# Antibody recognition of a Ferriphaselus tail assembly chaperone

A tryptophan in a loop between helices was the landmark of the site studied on this tail assembly chaperone from Ferriphaselus. The binder was an antibody Fv, with each chain numbered sequentially. All structures and outcomes came from computational prediction, and real binding may differ.

Target sequence: MINGKTITLSGREFVAPPVNWATFKQFKVEFAQIQQGTWTPDFDVMGSIILQALQRNYPELTEAELGKLLDIANIGIAFSAVMNASGFEDRAPGEAPAAVSPSTGTN

Starting Fv: VH: QVQLQESGPELVKPGASVKISCKASGYSFTNSLMSWVKQSNGKSLEWIGIIFPRNGNTNYNQKFKGKATLTVDQASSTAYMQLNSLTSEDSAVYYCVRSDMFWHEKAYWGQGTTLTVSS VL: DIVLTQSPSSIYASLGERVTLTCKASQDIKGYLNWFQQKPGKSPKTLIYRAIVLMDGVPSRFSGGGSGQDYSLTISSLEFEDIGIYYCLQAKNRRWTFGGGTRLEIK

Predicted complex (target, then binder):
């Protein structure tokens, strides 16, 4: 089981791992928009990203089964968990433990 | 626990500029979005624009391009809006509004900054 | 732009009554609707996002409903603290638009 963020969807618990390179490549435009702050939410895209991430830990999980577990209320929690596990929320203010670390080399 | 503290009321002359601040606390400033909203006459609401504090990227309502400039200071978790070439039509209450990074929702509102432009 | 039309413009109701406000969008907004309350002299407070999801700390007497173009906010039992103006906001895209508001007053 790949480490990730624990979520509960309609009473079932999942460990949401990071997206893999294949998922990243498939949605590279969408991920670039998220990174740039220009993202417009799209439930179909979000559902696909969630499914592909969860299938890394739950290979038997189908789109139809996930479609029964996701709803308008919880899809945001699931998507945010996958994105957080994938590192899209790692650079919060005050968490720059070494502001001069190599991870800030683009500045 | 999300809190947005805006700068105090402003009384300014036509033609001047003003810079309104919005200090954020209780959440990750660089992992959320900040919008600005104008409320005229205590009722009419208009979206001015949005900034992503992580990189400073902005998108503006066309009506406010050239009027408003959005910036952030990550170190102080503070967002700024500068309004230029003020006229009486700019008199309003201005809100900063935090929304989440992925959904542009779960809005948390600042207390508002009253701007009065009078000759 | 997506136009939001709220009705009625004003409601006068007694304590304990059930009240319903409506918000109609000029196009399908796929549930990307928020409700917020503005009490007299105060800043707005978001009550509901994603049409039906209550913000933390919002009393359970508030509920949202609807889909497509037609949305509603219901207060199951009106209380004095509910006086104010209620607005809908569409968040389908990064360009927010707002309804004109519904003023709620106690008889």
């Amino acid at each position: 089981m790949i480490n990730g963020k624990t979520i509960t969807l309609s009473g079932r618990e999942f460990v949401a791992p990071p997206v893999n390179w294949a998922t990243f490549k498939q949605f590279k435009v969408e991920f670039a928009q998220i990174q740039q702050g220009t993202w417009t939410p799209d439930f179909d895209v979000m559902g696909s990203i969630i499914l592909q991430a969860l299938q890394r830990n739950y290979p038997e999980l189908t789109e139809a089964e996930l479609g029964k577990l996701l709803d308008i209320a919880n899809i945001g929690i699931a998507f945010s968990a996958v994105m957080n596990a994938s590192g899209f929320e790692d650079r919060a203010p005050g968490e720059a433990p070494a502001a001069v670390s190599p991870s800030t080399g683009t500045n | 626990q999300v809190q947005l503290q805006e700068s105090g009321p402003e009384l300014v002359k036509p033609g001047a500029s003003v810079k309104i601040s919005c200090k954020a606390s209780g959440y990750s400033f660089t992992n959320s979005l900040m919008s600005w909203v104008k409320q005229s006459n205590g009722k009419s609401l208009e979206w001015i624009g949005i900034i992503f504090p992580r990189n400073g990227n902005t998108n503006y309502n066309q009506k406010f391009k050239g009027k408003a400039t959005l910036t952030v200071d990550q170190a102080s978790s503070t967002a700024y809006m500068q309004l230029n070439s003020l006229t009486s039509e700019d008199s309003a209450v201005y809100y900063c509004v935090r929304s989440d990074m992925f959904w542009h929702e779960k809005a948390y509102w600042g207390q508002g900054t009253t701007l009065t432009v009078s000759s | 732009d997506i136009v939001l039309t709220q009705s009625p413009s004003s409601i006068y109701a007694s304590l304990g009554e059930r009240v319903t406000l409506t918000c109609k969008a000029s196009q399908d907004i796929k549930g990307y609707l928020n409700w917020f309350q503005q009490k007299p002299g105060k800043s707005p407070k978001t009550l509901i996002y994603r049409a039906i999801v209550l913000m933390d700390g919002v009393p359970s007497r508030f509920s949202g409903g609807g889909s497509g173009q037609d949305y509603s906010l219901t207060i199951s039992s009106l209380e004095f603290e509910d006086i104010g103006i209620y607005y809908c906001l569409q968040a389908k895209n990064r360009r927010w638009t707002f309804g004109g508001g519904t003023r709620l007053e106690i008889k």

Below, binder residues carry a chain label, and those without one belong to the target. Initially, heavy-chain His104 hydrogen-bonded to the backbone of that tryptophan, Trp39. Heavy-chain Phe102 and Trp103 lay against largely nonpolar helical surfaces, while the light chain covered Pro41, Phe43 and Ile72. Each variant was built on, and compared with, the best design so far, called the current lead.

## 1. Heavy-chain positions 28, 55 and 102

Replacing heavy-chain serine 28 with glycine, asparagine 55 with leucine and phenylalanine 102 with lysine made predicted binding far weaker. No reliable complex emerged. The serine had only grazed Pro93, but the asparagine had hydrogen-bonded to Gln35 and Gln36, which a leucine side chain cannot do. The phenylalanine had rested against Ile34, Phe79, Ser80 and Met83, probably a poor environment for a charge.

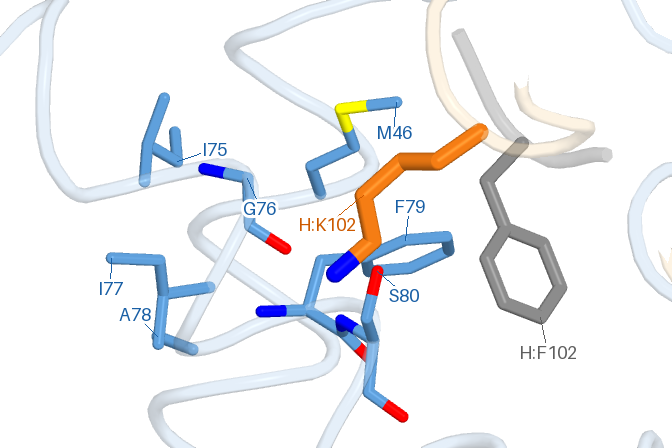
Heavy-chain phenylalanine 102 (gray) to lysine (orange), overlaid on the earlier pose, with target residues including Phe79 and Ser80 in blue. Dashes in these pictures mark polar contacts in a single prediction; the text goes by what most predictions agree on, which may be fewer bonds.

## 2. Heavy-chain positions 31 and 57, light-chain 94

The variant combining heavy-chain asparagine 31 to phenylalanine, heavy-chain asparagine 57 to aspartate and light-chain arginine 94 to glycine came out far behind in the prediction. Its placement was uncertain. The original residues had, respectively, contacted Glu89 and hydrogen-bonded to Gln36 and the Gly37 backbone. Removing hydrogen-bond donors and putting a nonpolar ring beside an acid could both have contributed.

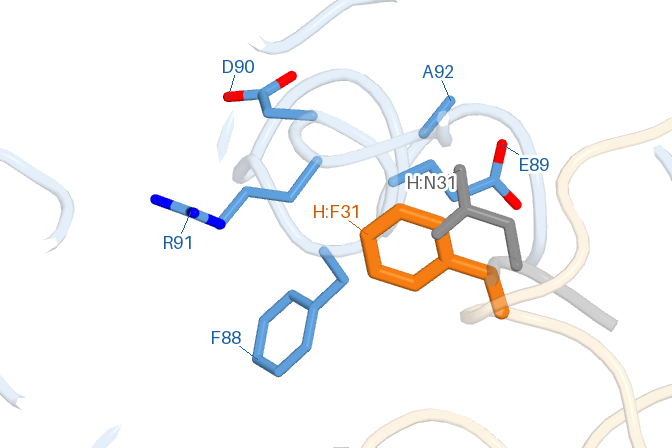
Heavy-chain asparagine 31 to phenylalanine, overlaid on the earlier pose near Glu89 and Asp90.

## 3. Heavy-chain positions 30 and 104

Changing heavy-chain threonine 30 to arginine and histidine 104 to aspartate gave what was expected to be a much weaker binder. It had no dependable pose. The threonine had merely brushed Ala92, whereas the histidine had bonded to the Trp39 backbone, a role that a shorter, negatively charged side chain might not fill.

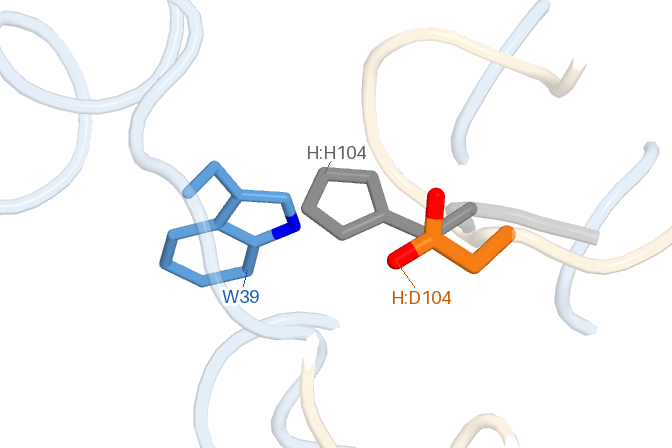
Heavy-chain histidine 104 to aspartate, overlaid on the earlier pose beside Trp39.

## 4. Light-chain positions 30, 32 and 52

With light-chain lysine 30 changed to glutamine, tyrosine 32 to phenylalanine and isoleucine 52 to valine, predicted binding was stronger, and the variant became the current lead. The pose shifted. The phenylalanine retained the ring contacts with Pro41 and Phe43 but lost the hydrogen bond to the Pro41 backbone, which light-chain Lys92 now supplied. The glutamine lightly touched Pro41, Asp42, Phe43 and Ile72, where the lysine had reached only Phe43, and contact with Ile72 loosened at the valine. The hydroxyl thus appeared dispensable, although no single replacement could be credited.

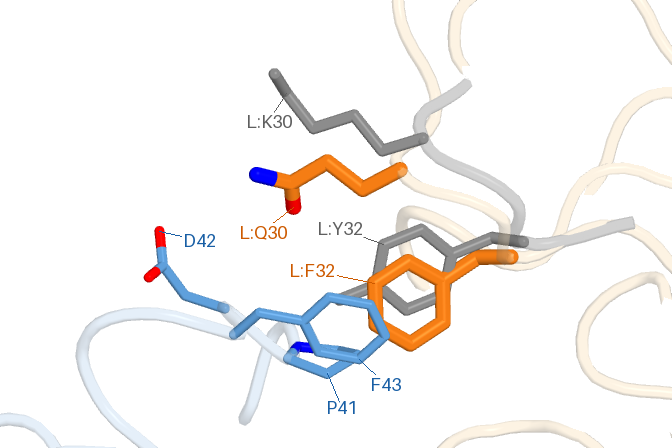
Light-chain tyrosine 32 to phenylalanine and lysine 30 to glutamine, with Pro41, Asp42 and Phe43.

## 5. Heavy-chain positions 28, 33 and 101

Heavy-chain serine 28 to arginine, leucine 33 to glutamine and methionine 101 to tryptophan together fell far behind in the prediction. The model could not place this variant reliably. The old residues had made only glancing contacts: serine with Asp90 and Ala92, leucine with Gly37, and methionine with Ile34 and Phe88. These did not explain so large a loss.

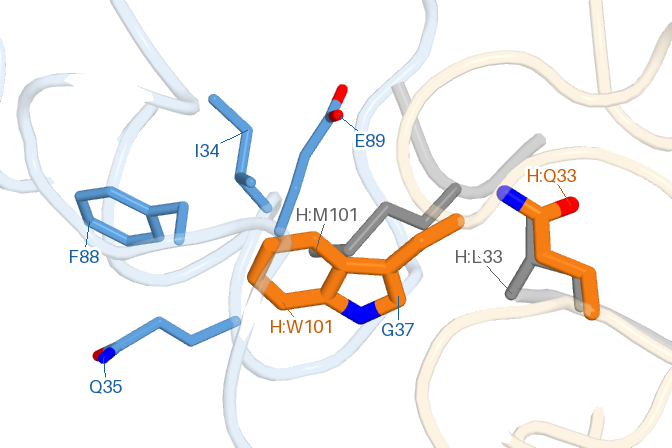
Heavy-chain methionine 101 to tryptophan and leucine 33 to glutamine, with Ile34, Gly37 and Phe88.

## 6. Heavy-chain position 106, light-chain 56

Predicted binding was weaker after changing heavy-chain lysine 106 to threonine and light-chain aspartate 56 to asparagine. Neither position held a steady contact before or after, suggesting an indirect effect. The pose moved, and heavy-chain Asn31 and Arg54 lost their hydrogen bonds to the backbones of Asp90 and Phe88. Gains elsewhere, including a bond from light-chain Arg50 to the Ile72 backbone, apparently did not compensate.

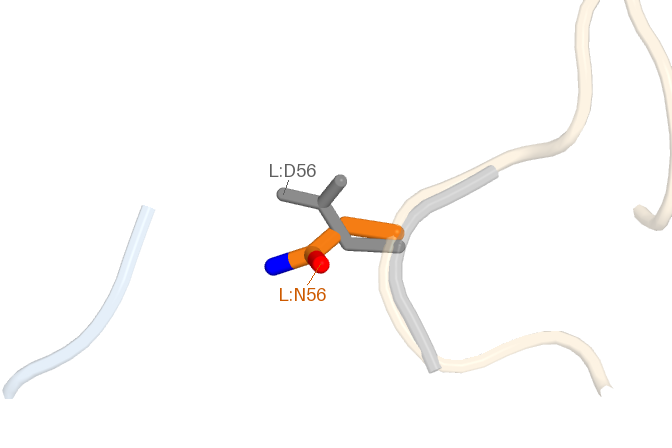
Light-chain aspartate 56 to asparagine, with the old binder overlaid on the new pose and no target residue close enough to draw.

## 7. Heavy-chain positions 28 and 102

The pairing of heavy-chain serine 28 to arginine with phenylalanine 102 to tyrosine came out ahead in the prediction and became the current lead. The longer arginine lay against Arg91. The tyrosine preserved the contacts with Ile34, Phe79, Ser80 and Met83 and the main-chain bond to Trp39, while adding a hydrogen bond to Glu89. An aromatic ring with a polar tip plausibly suited this acid-edged hydrophobic patch, though the arginine may have shared the credit.

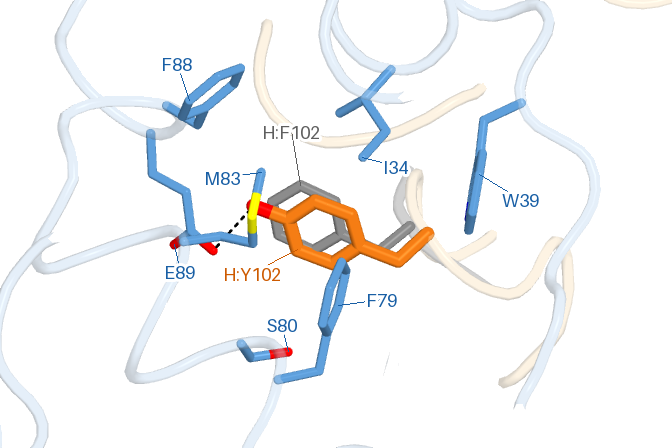
Heavy-chain phenylalanine 102 to tyrosine among Ile34, Phe79, Met83 and Glu89.

## 8. Heavy-chain positions 27, 33 and 102

Changing heavy-chain tyrosine 27 to arginine, leucine 33 to glutamine and tyrosine 102 to phenylalanine left predicted binding far weaker. Neither the arginine nor the glutamine held a steady contact, so the light touch on Gly37 disappeared. The phenylalanine reached Phe88 but lost Phe79 and the hydrogen bonds to Glu89 and Trp39, which may have accounted for part of the decline.

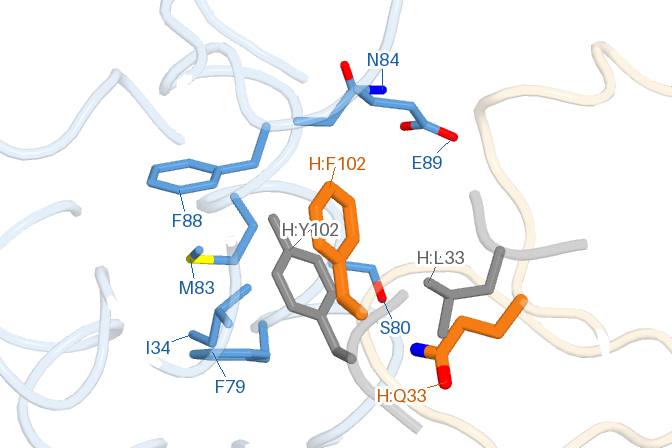
Heavy-chain tyrosine 102 to phenylalanine and leucine 33 to glutamine, with Ile34, Met83, Phe88 and Glu89.

## 9. Heavy-chain position 52, light-chain 50

A variant carrying heavy-chain phenylalanine 52 to tyrosine and light-chain arginine 50 to leucine was expected to be a far weaker binder. Its pose was unresolved. The phenylalanine had sat against Gln36 and Gly37, perhaps leaving no room for a hydroxyl, and leucine could not reproduce the arginine's hydrogen bond to the Ile72 backbone.

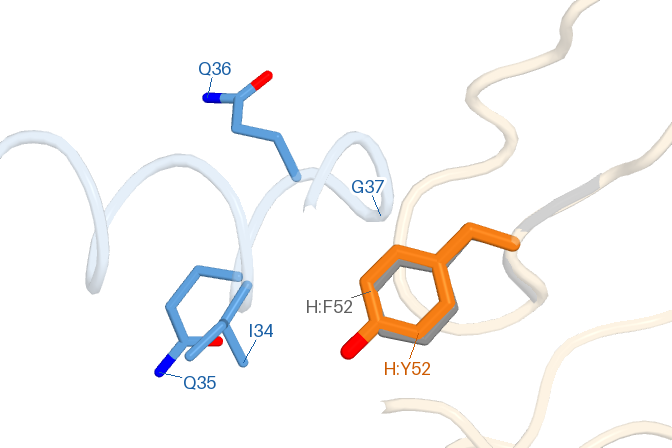
Heavy-chain phenylalanine 52 to tyrosine, overlaid on the earlier pose beside Gln36 and Gly37.

## 10. Heavy-chain positions 27, 101 and 102

Heavy-chain tyrosine 27 to arginine, methionine 101 to tryptophan and tyrosine 102 to phenylalanine left predicted binding about level, and the current lead stood. The phenylalanine again lacked the bonds to Glu89 and Trp39, and heavy-chain His104 also released Trp39. However, the arginine grazed Glu89, light-chain Arg50 bonded to the Ala73 backbone, and the tryptophan settled against Ile34 and Phe88, which methionine had only skimmed. Added hydrophobic contact may have helped offset the losses.

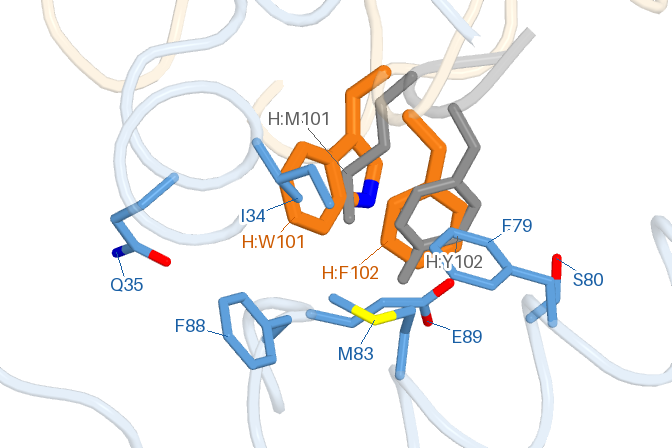
Heavy-chain tyrosine 102 to phenylalanine and methionine 101 to tryptophan, with Ile34, Met83 and Phe88.

## 11. Heavy-chain position 29, light-chain 94

Heavy-chain phenylalanine 29 to leucine, together with light-chain arginine 94 to histidine, came out behind in the prediction. The first position remained out of steady contact, and the histidine kept the arginine's contact with Thr38. Despite some new packing elsewhere, heavy-chain Phe52 left Gly37 and heavy-chain Asn57 lost its bonds to Gln36, suggesting an indirect loosening there.

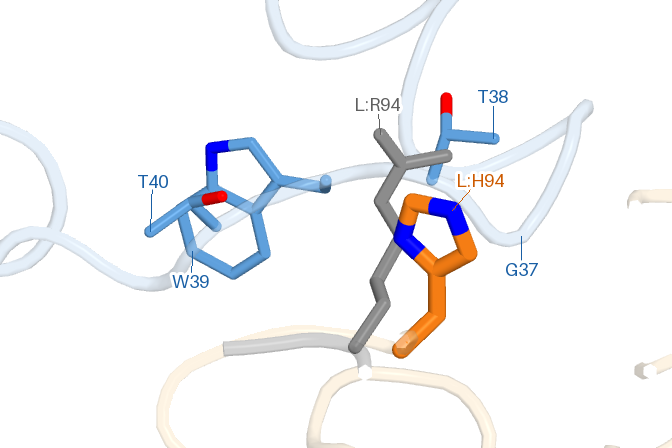
Light-chain arginine 94 to histidine beside Gly37, Thr38 and Trp39.

## 12. Heavy-chain positions 28 and 104

Replacing heavy-chain arginine 28 with methionine and histidine 104 with lysine produced a weaker expected binder. The methionine still lay against Arg91, but the lysine only brushed Pro41 and did not inherit the histidine's bond to the Trp39 backbone. That bond was the more visible loss, although removing a positive charge near the acidic Glu89 and Asp90 may also have mattered.

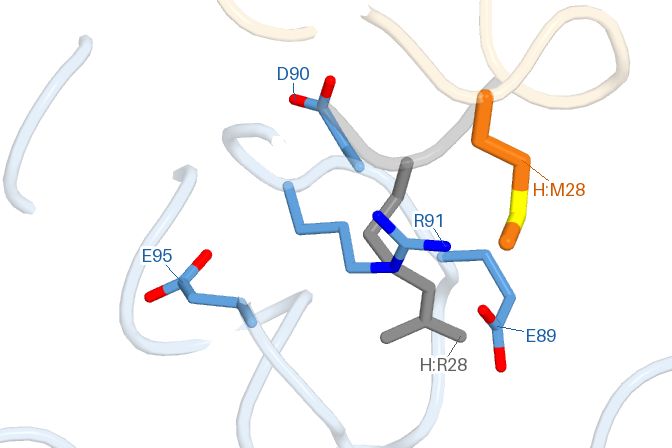
Heavy-chain arginine 28 to methionine near Glu89, Asp90 and Arg91.

## 13. Heavy-chain position 102, light-chain 32

Predicted binding was much weaker with heavy-chain tyrosine 102 changed to isoleucine and light-chain phenylalanine 32 to tryptophan. No trustworthy pose was obtained. Isoleucine lacked both the ring that had covered Ile34, Phe79 and Met83 and the hydroxyl for Glu89, while tryptophan may have crowded Pro41 and Phe43.

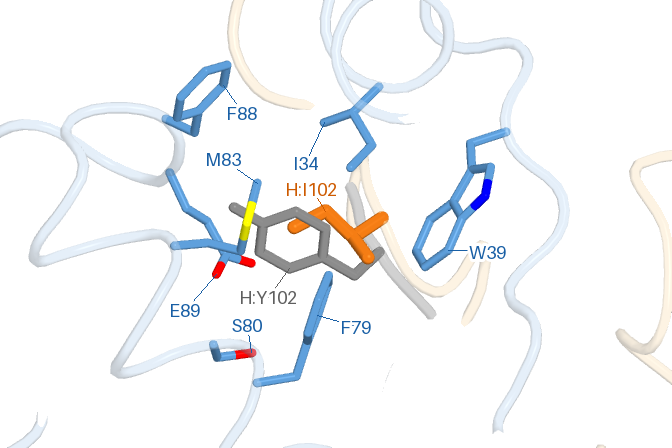
Heavy-chain tyrosine 102 to isoleucine, with Ile34, Phe79, Met83 and Glu89.

## 14. Heavy-chain positions 52 and 102, light-chain 93

The combination of heavy-chain phenylalanine 52 to glutamine, heavy-chain tyrosine 102 to phenylalanine and light-chain asparagine 93 to histidine finished far behind in the prediction. In a shifted pose, the glutamine exchanged ring packing on Gln36 and Gly37 for bonds to the Gln35 and Gly37 backbones. The new phenylalanine lacked the bonds to Glu89 and Trp39, and heavy-chain Asn57 released the Gln36 backbone. The histidine's closer contact with Thr40 seemingly could not make up the difference.

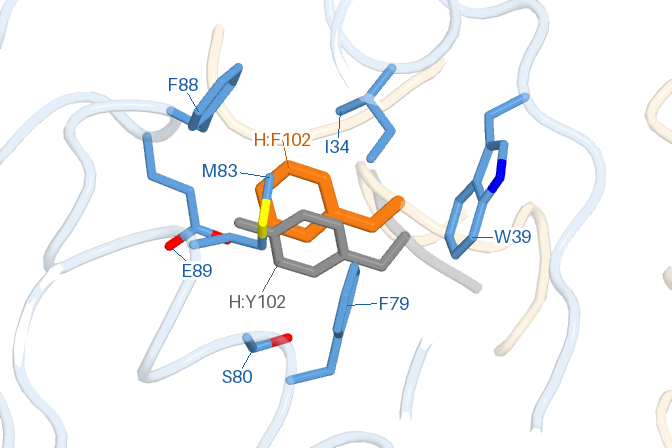
Heavy-chain tyrosine 102 to phenylalanine, with Ile34, Phe79, Phe88 and Glu89.

## 15. Heavy-chain positions 54 and 101, light-chain 93

Heavy-chain arginine 54 to glutamine, heavy-chain methionine 101 to valine and light-chain asparagine 93 to tyrosine made predicted binding weaker. The arginine had bridged Gln35 and the Phe88 backbone with hydrogen bonds, whereas the shorter glutamine only grazed Gln35. The valine kept a faint contact with Ile34 but none with Phe88 or Glu89. These losses probably outweighed the tyrosine's firmer contact with Thr40.

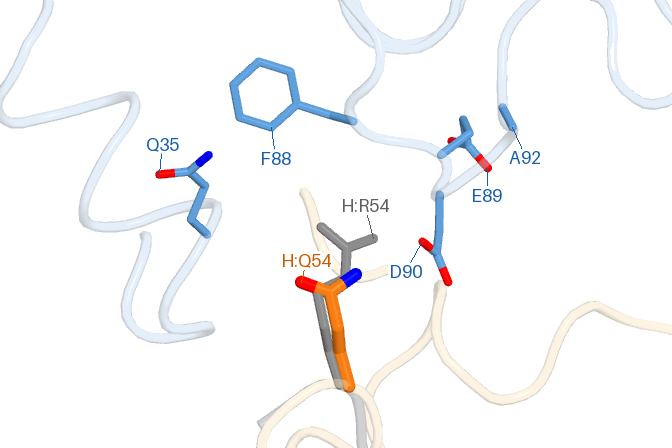
Heavy-chain arginine 54 to glutamine near Gln35, Phe88 and Asp90.

## 16. Heavy-chain positions 27, 33 and 58

Changing heavy-chain tyrosine 27 to arginine, leucine 33 to glutamine and threonine 58 to isoleucine gave a stronger expected binder and a new current lead. The glutamine hydrogen-bonded to the Gly37 backbone, which leucine had only brushed, while the other two positions remained without steady contacts. Light-chain Val52 and Arg94 gained packing against Ile72 and Gly37, respectively. Variant 8 had shared the arginine and glutamine, so their value apparently depended on keeping heavy-chain Tyr102, adding the isoleucine, or both.

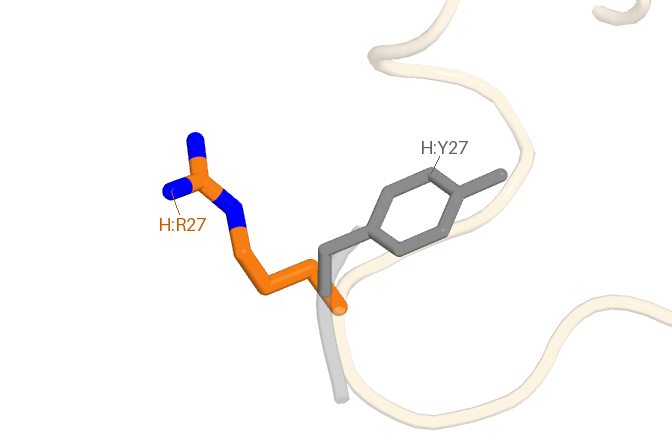
Heavy-chain tyrosine 27 to arginine, with no target residue close enough to draw.

## What the predictions favored

Variant 16, which carried forward the replacements of variants 4 and 7, was the best design overall. Its predicted binding was far stronger than that of the starting Fv, with moderate confidence in the interface.

Final Fv: VH: QVQLQESGPELVKPGASVKISCKASGRRFTNSQMSWVKQSNGKSLEWIGIIFPRNGNINYNQKFKGKATLTVDQASSTAYMQLNSLTSEDSAVYYCVRSDMYWHEKAYWGQGTTLTVSS VL: DIVLTQSPSSIYASLGERVTLTCKASQDIQGFLNWFQQKPGKSPKTLIYRAVVLMDGVPSRFSGGGSGQDYSLTISSLEFEDIGIYYCLQAKNRRWTFGGGTRLEIK

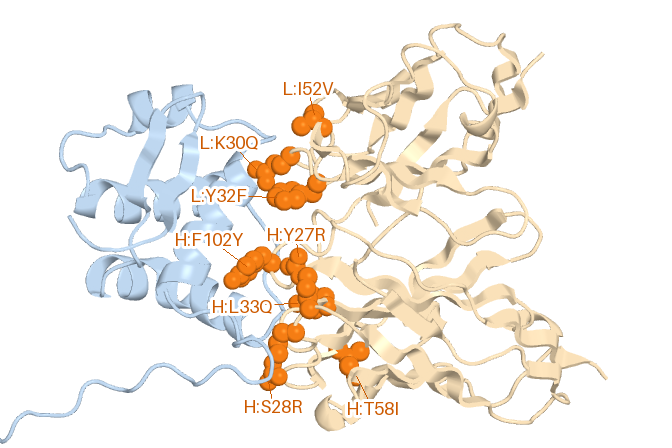
The final complex, with the target in pale blue, the binder in pale orange and side chains differing from the start as orange spheres.

The predictions favored an aromatic core. Heavy-chain Tyr102 covered Ile34, Phe79 and Met83 while bonding to Glu89, beside heavy-chain Trp103 against Pro41, Met46, Gly76 and Phe79. Heavy-chain Phe52 lay over Gln36 and Gly37, and light-chain Phe32 over Pro41 and Phe43.

Around this core, the target favored hydrogen-bond donors, often directed at its backbone. Heavy-chain Gln33 and light-chain Arg94 met Gly37, heavy-chain Asn55 met Gln36, and light-chain Gln30 and Lys92 met Phe43 and Pro41. Long, basic side chains appeared to suit the loop from Phe88 to Pro93, where heavy-chain Arg54 formed a salt bridge with Asp90 and heavy-chain Arg28 reached Arg91.

Because replacements always came in groups, the cautions remained inferences. The predictions argued against a nonaromatic residue at heavy-chain position 102, against shortening heavy-chain Arg54 or replacing heavy-chain Phe52 or His104, and against exchanging the donors around Gln36, Gly37 and Ile72 for side chains unable to donate a hydrogen bond.